# A nanobody against bromoperoxidase-catalase

The starting design is a nanobody modelled against a helical surface of bromoperoxidase-catalase from Janthinobacterium sp. AD80. All structures and binding effects here come from computer predictions, not measurements.

Target sequence: MEDDFTQAGNLFRLMSEQAKQNLFDNLAGPLSQVRPETLQRQLGHFDQADAAYGAGVRAALAARGVVL

Starting design: QVQLVESGGGLVQPGGSLRLSCVDSRSTFGLYTRNWYRQAPGKERELVAALFVNGTTVYADSVKGRFTISRDNAKNTVYLQMRDLKPEDTAVYYCNLQDLLNPGNSPWGQGTQVTVSS

Numbering runs sequentially along each chain, not by an antibody scheme. The binder's N35, L47, F52 and V58 cover a hydrophobic patch formed by target L11, L14 and M15, while its Y37, N96, Q98 and S106 hydrogen-bond to target Q7. In CDR3, L100, L101 and P103 meet further nonpolar target residues, including F5, L23, L27 and F46.

## The CDR2 edge and the CDR3 contacts

What happens when N54D puts a negative charge in CDR2?

Result: The mutation is predicted to strengthen binding, and this mutant becomes the current lead. Aspartate keeps asparagine's contact with target A19 and adds a hydrogen bond to target S16. Pairing a carboxylate with a hydroxyl plausibly outweighs the contact lost between binder L31 and target L27.

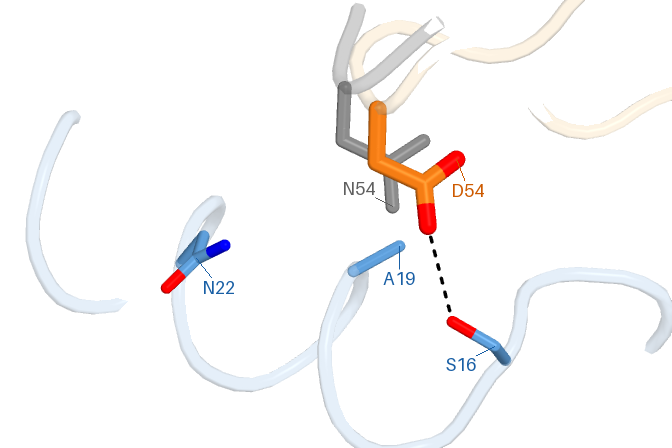
N54D beside target S16, A19 and N22, with the old side chain gray, the new one orange and target residues blue. The close-ups each come from a single predicted structure, whose polar contacts are dashed; only those that persist from model to model count as bonds in the text.

How does the current lead respond to Q98F in CDR3?

Result: Predicted binding weakens sharply, so Q98 stays. Glutamine hydrogen-bonds to target Q7 and rests against A8 and L11, whereas the mutant cannot be placed reliably. A phenyl ring cannot make that bond and may crowd its neighbours.

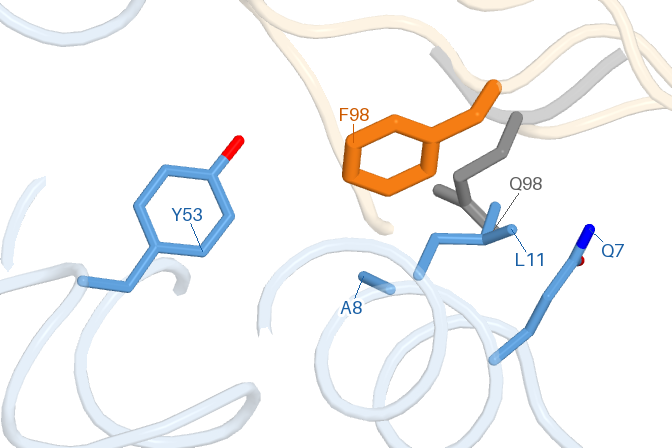
Q98F with target Q7, A8, L11 and Y53.

What does P103L do farther along CDR3?

Result: It is predicted to strengthen binding and is carried forward. Proline touches target F5, H45 and F46; leucine keeps both phenylalanines and trades H45 for A8 and Y53. Its longer side chain probably fills this largely aromatic pocket better. Binder T33 also gains contact with target L11, and binder L101 with target Q42.

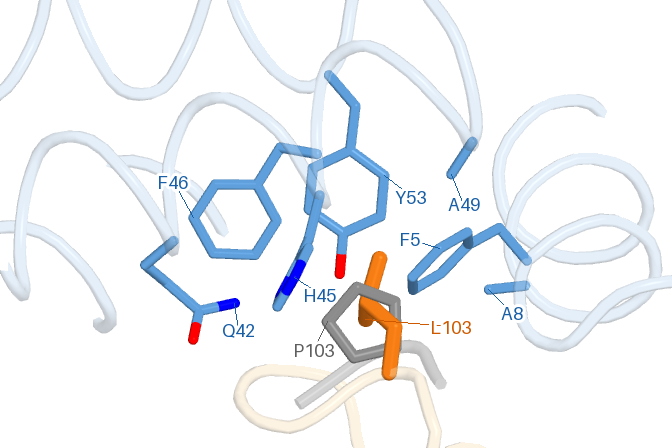
P103L among target F5, A8, Q42, H45, F46, A49 and Y53.

With L103 in place, what is the effect of Q98F?

Result: The mutation is predicted to weaken binding and is set aside. The ring lies against target Q7, A8 and L11, but Q7 loses its hydrogen bonds from binder Q98 and N96, gaining one from N105. Binder T33 and N35 both lose target L11, suggesting that the ring disturbs nearby packing.

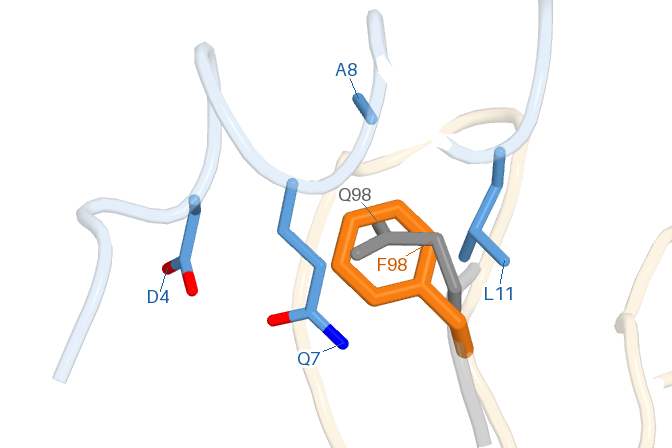
Q98F with target D4, Q7, A8 and L11.

## The hydrophobic patch and the surrounding loops

How do T33L in CDR1, F52H in CDR2 and S106Y in CDR3 fare together?

Result: They are predicted to weaken binding greatly, and none is kept. In the current lead, T33 touches target L11, F52 covers target L14 and M15, and S106 hydrogen-bonds to target Q7. The mutant has no dependable modelled position, and no single mutation can be blamed.

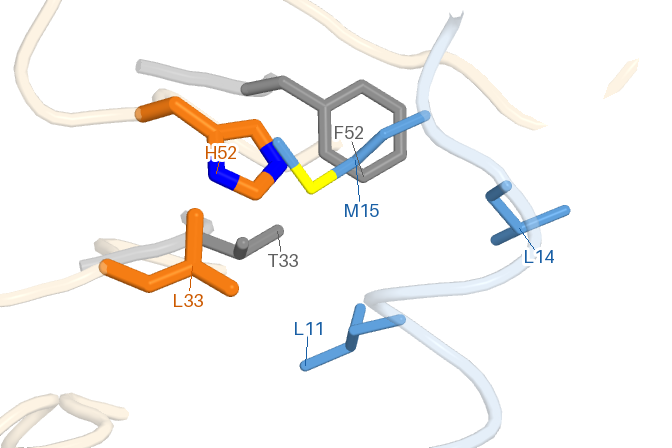
F52H and T33L near target L11, L14 and M15.

What follows from D54F in CDR2?

Result: Modelled binding is far weaker, so D54 remains. Aspartate sits against target A19, while the mutant finds no convincing placement. A large nonpolar ring may suit this partly polar edge poorly.

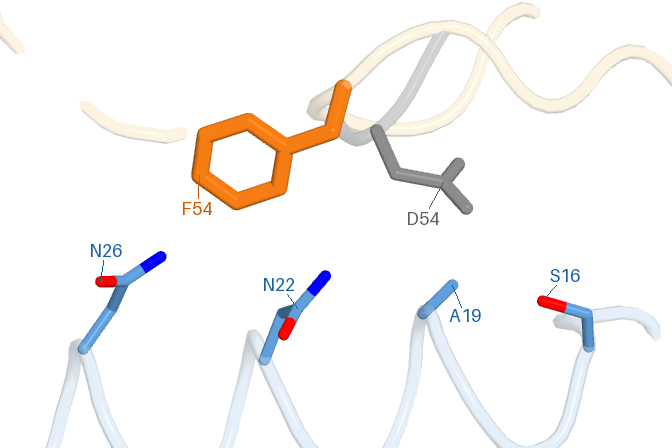
D54F laid onto the earlier design's pose, with target S16, A19, N22 and N26.

What does shortening a CDR3 side chain through N105S do?

Result: It is predicted to weaken binding, and the current lead stands. Neither residue touches the target consistently, so the contacts leave this unexplained.

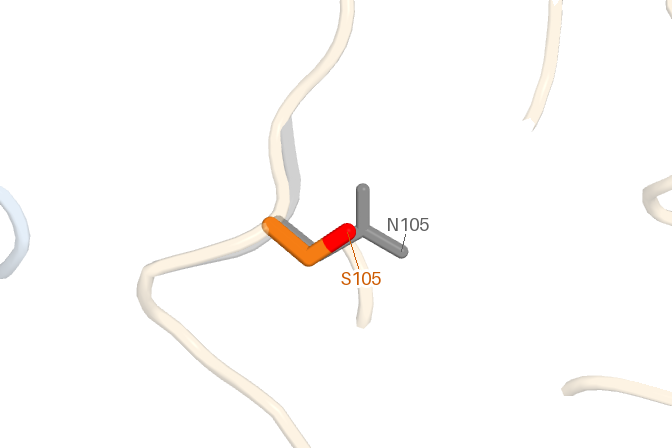
N105S, with no target residue near enough to draw.

How does G104R in the same loop affect binding?

Result: A large weakening is predicted, and G104 stays. Glycine grazes target D4 and F5, but arginine finds no lasting partner, not even the acidic D4. Nearby contacts shift, with binder N105 replacing S106 in bonding to target Q7. The loop may need glycine's flexibility.

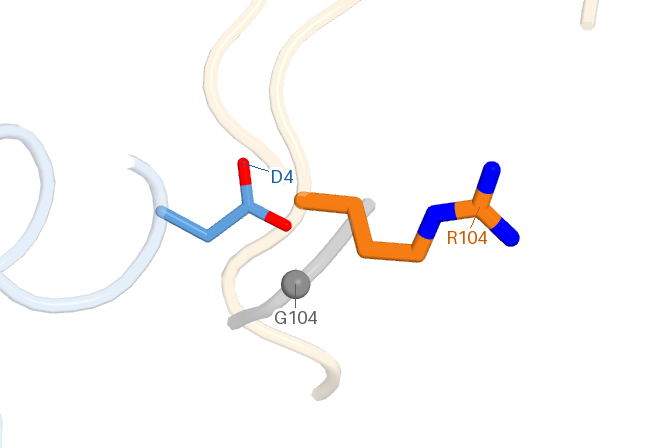
G104R beside target D4.

What about G30R in CDR1?

Result: This mutation is predicted to weaken binding severely and is dropped. G30 has no stable target contact, and the mutant's placement is uncertain. Contacts offer no explanation, though glycine may support the loop's shape.

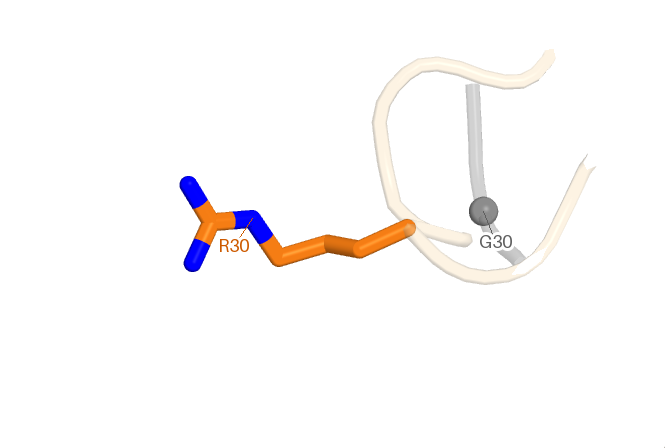
G30R laid onto the earlier design's pose, with no target residue near enough to draw.

## Around the target helix from D4 to L14

What happens when T33S in CDR1, V58G in CDR2 and Q98F in CDR3 are combined?

Result: The trio is predicted to strengthen binding, giving a new current lead. S33 keeps target L11, G58 largely lets go of target L14, and F98 contacts target Q7, A8 and L11 without glutamine's hydrogen bond. Binder L47 now reaches target L14, and binder D54 bonds to target N22. Since Q98F alone fares poorly, a smaller residue at 33 may make room for the ring, although no mutant isolates that effect.

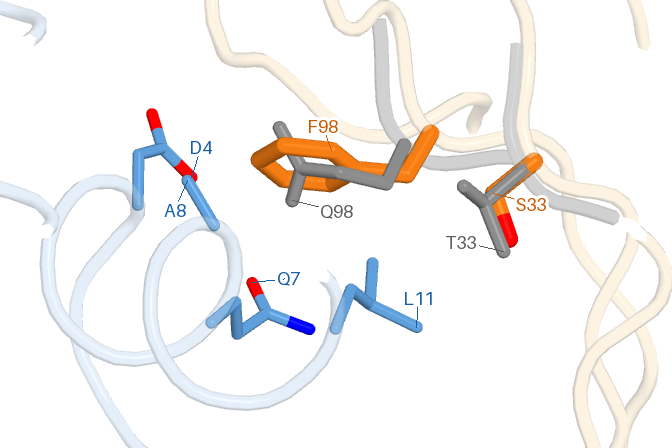
Q98F and T33S with target D4, Q7, A8 and L11.

How do V53P and T56S in CDR2 fare alongside N105S?

Result: Predicted binding strengthens, and all three are kept. Position 53 still lacks a steady target contact, position 56 still grazes target A19, and S105 gives up the hydrogen bonds N105 now makes to target D4 and Q7. Elsewhere, binder N35, D54 and L103 gain packing against target L11, N22 and Y53, respectively. The benefit may be indirect and cannot be assigned to one mutation.

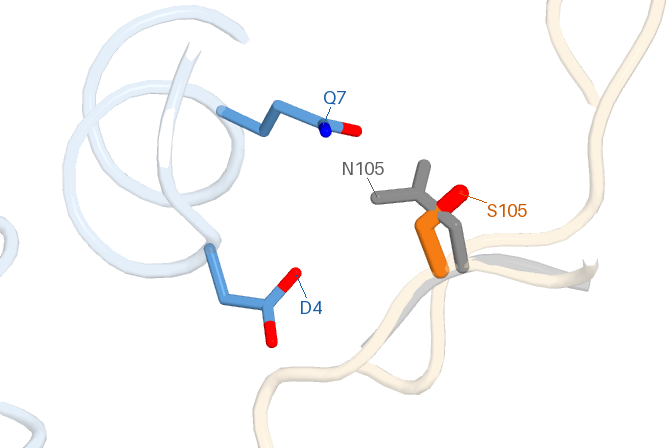
N105S beside target D4 and Q7.

What is the joint effect of F52E and S56A in CDR2 and N102H in CDR3?

Result: The set is predicted to weaken binding markedly and is discarded. F52 spans target L11, L14 and M15, while glutamate retains only M15. Positions 56 and 102 at most brush target A19 and Q42, respectively. A charge on the hydrophobic patch is the likeliest cause, though it is not tested alone.

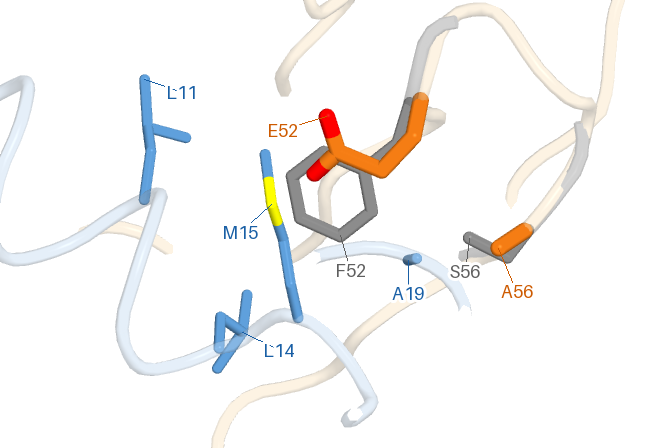
F52E and S56A with target L11, L14, M15 and A19.

What does restoring valine through G58V do?

Result: Predicted binding is essentially unchanged, and G58 stays. Valine rests on target L14, which glycine only skims, but binder L47 loses that same contact. These and other shifts appear to cancel.

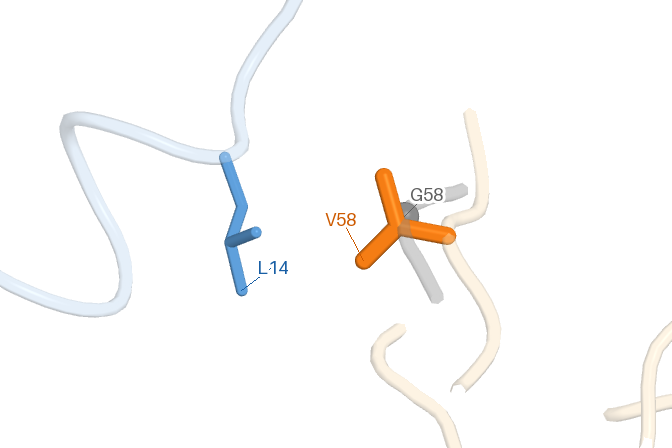
G58V beside target L14.

How does the current lead respond to S33L in CDR1?

Result: The mutation is predicted to weaken binding substantially, so S33 remains. Leucine packs against target L11, which serine now only brushes. However, binder F52 loses target L11, F98 loses target D4, and L100 loses target M15. The added bulk seems to displace more useful contacts.

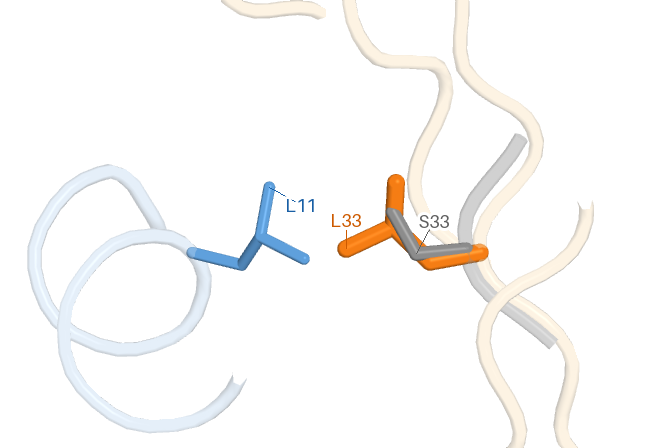
S33L beside target L11.

What comes of S56M in CDR2 together with F98P and S105T in CDR3?

Result: Modelled binding falls steeply, and none is adopted. The two serines touch the target only lightly, whereas F98 lies across target D4, Q7, A8 and L11. The mutant yields no trustworthy complex. Losing the ring and constraining the backbone with proline is a plausible but unisolated cause.

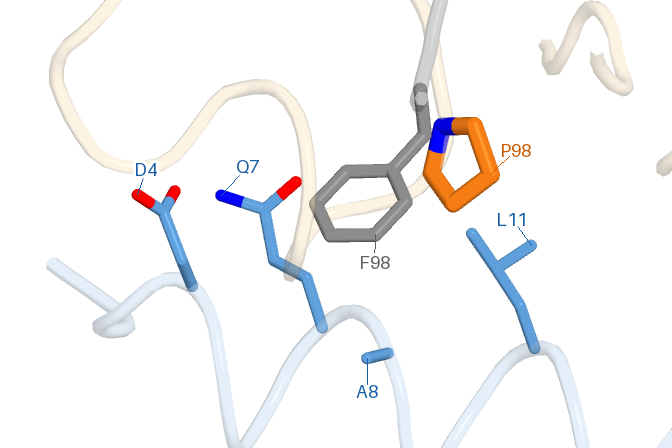
F98P laid onto the earlier design's pose, with target D4, Q7, A8 and L11.

What does Y59I do at the end of CDR2?

Result: Predicted binding stays about level, and Y59 is retained. Both side chains merely skim target L14, so little seems to depend on the choice.

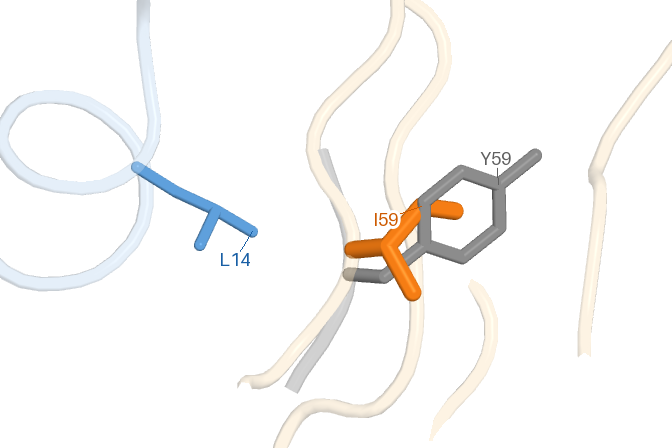
Y59I beside target L14.

## The whole interface

The best design carries T33S, V53P, N54D, T56S, V58G, Q98F, P103L and N105S. It is predicted to bind far more strongly than the starting design, with a confidently modelled interface.

Final design: QVQLVESGGGLVQPGGSLRLSCVDSRSTFGLYSRNWYRQAPGKERELVAALFPDGSTGYADSVKGRFTISRDNAKNTVYLQMRDLKPEDTAVYYCNLFDLLNLGSSPWGQGTQVTVSS

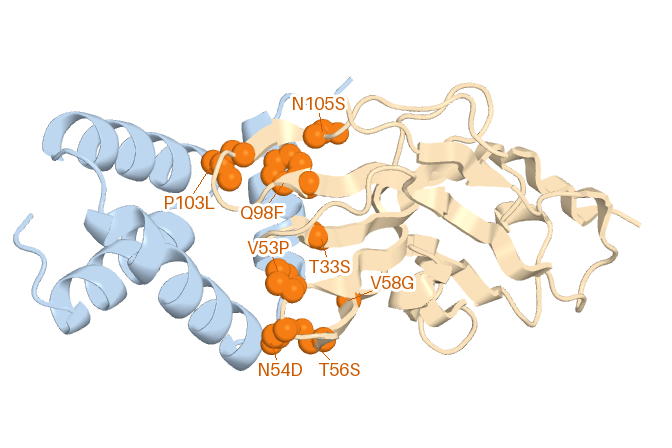
The final complex, with the target pale blue, the binder pale orange and side chains that differ from the start as orange spheres.

The predictions favor a broad nonpolar face on the binder. Its aromatic F52, with L47 and N35, covers the target patch of L11, L14 and M15. Binder leucines at 31, 100 and 101 cover target L23, L27 and L31, while leucine at 103 fills the pocket of target F5, F46 and Y53. Phenylalanine at binder 98 suits the helix around target A8, but is favored only in combination, probably needing a small residue at 33.

Polar contacts complete the modelled fit: a short acidic side chain at binder 54 bonds to target N22, and the backbone at binder 100 and 101 bonds to target Y53 and Q42. Binder positions 58 and 59 tolerate the alternatives tried. The predictions argue against bulk at binder 33 or 54, arginine in place of G30 or G104 and, less certainly, a charge at 52 or proline at 98.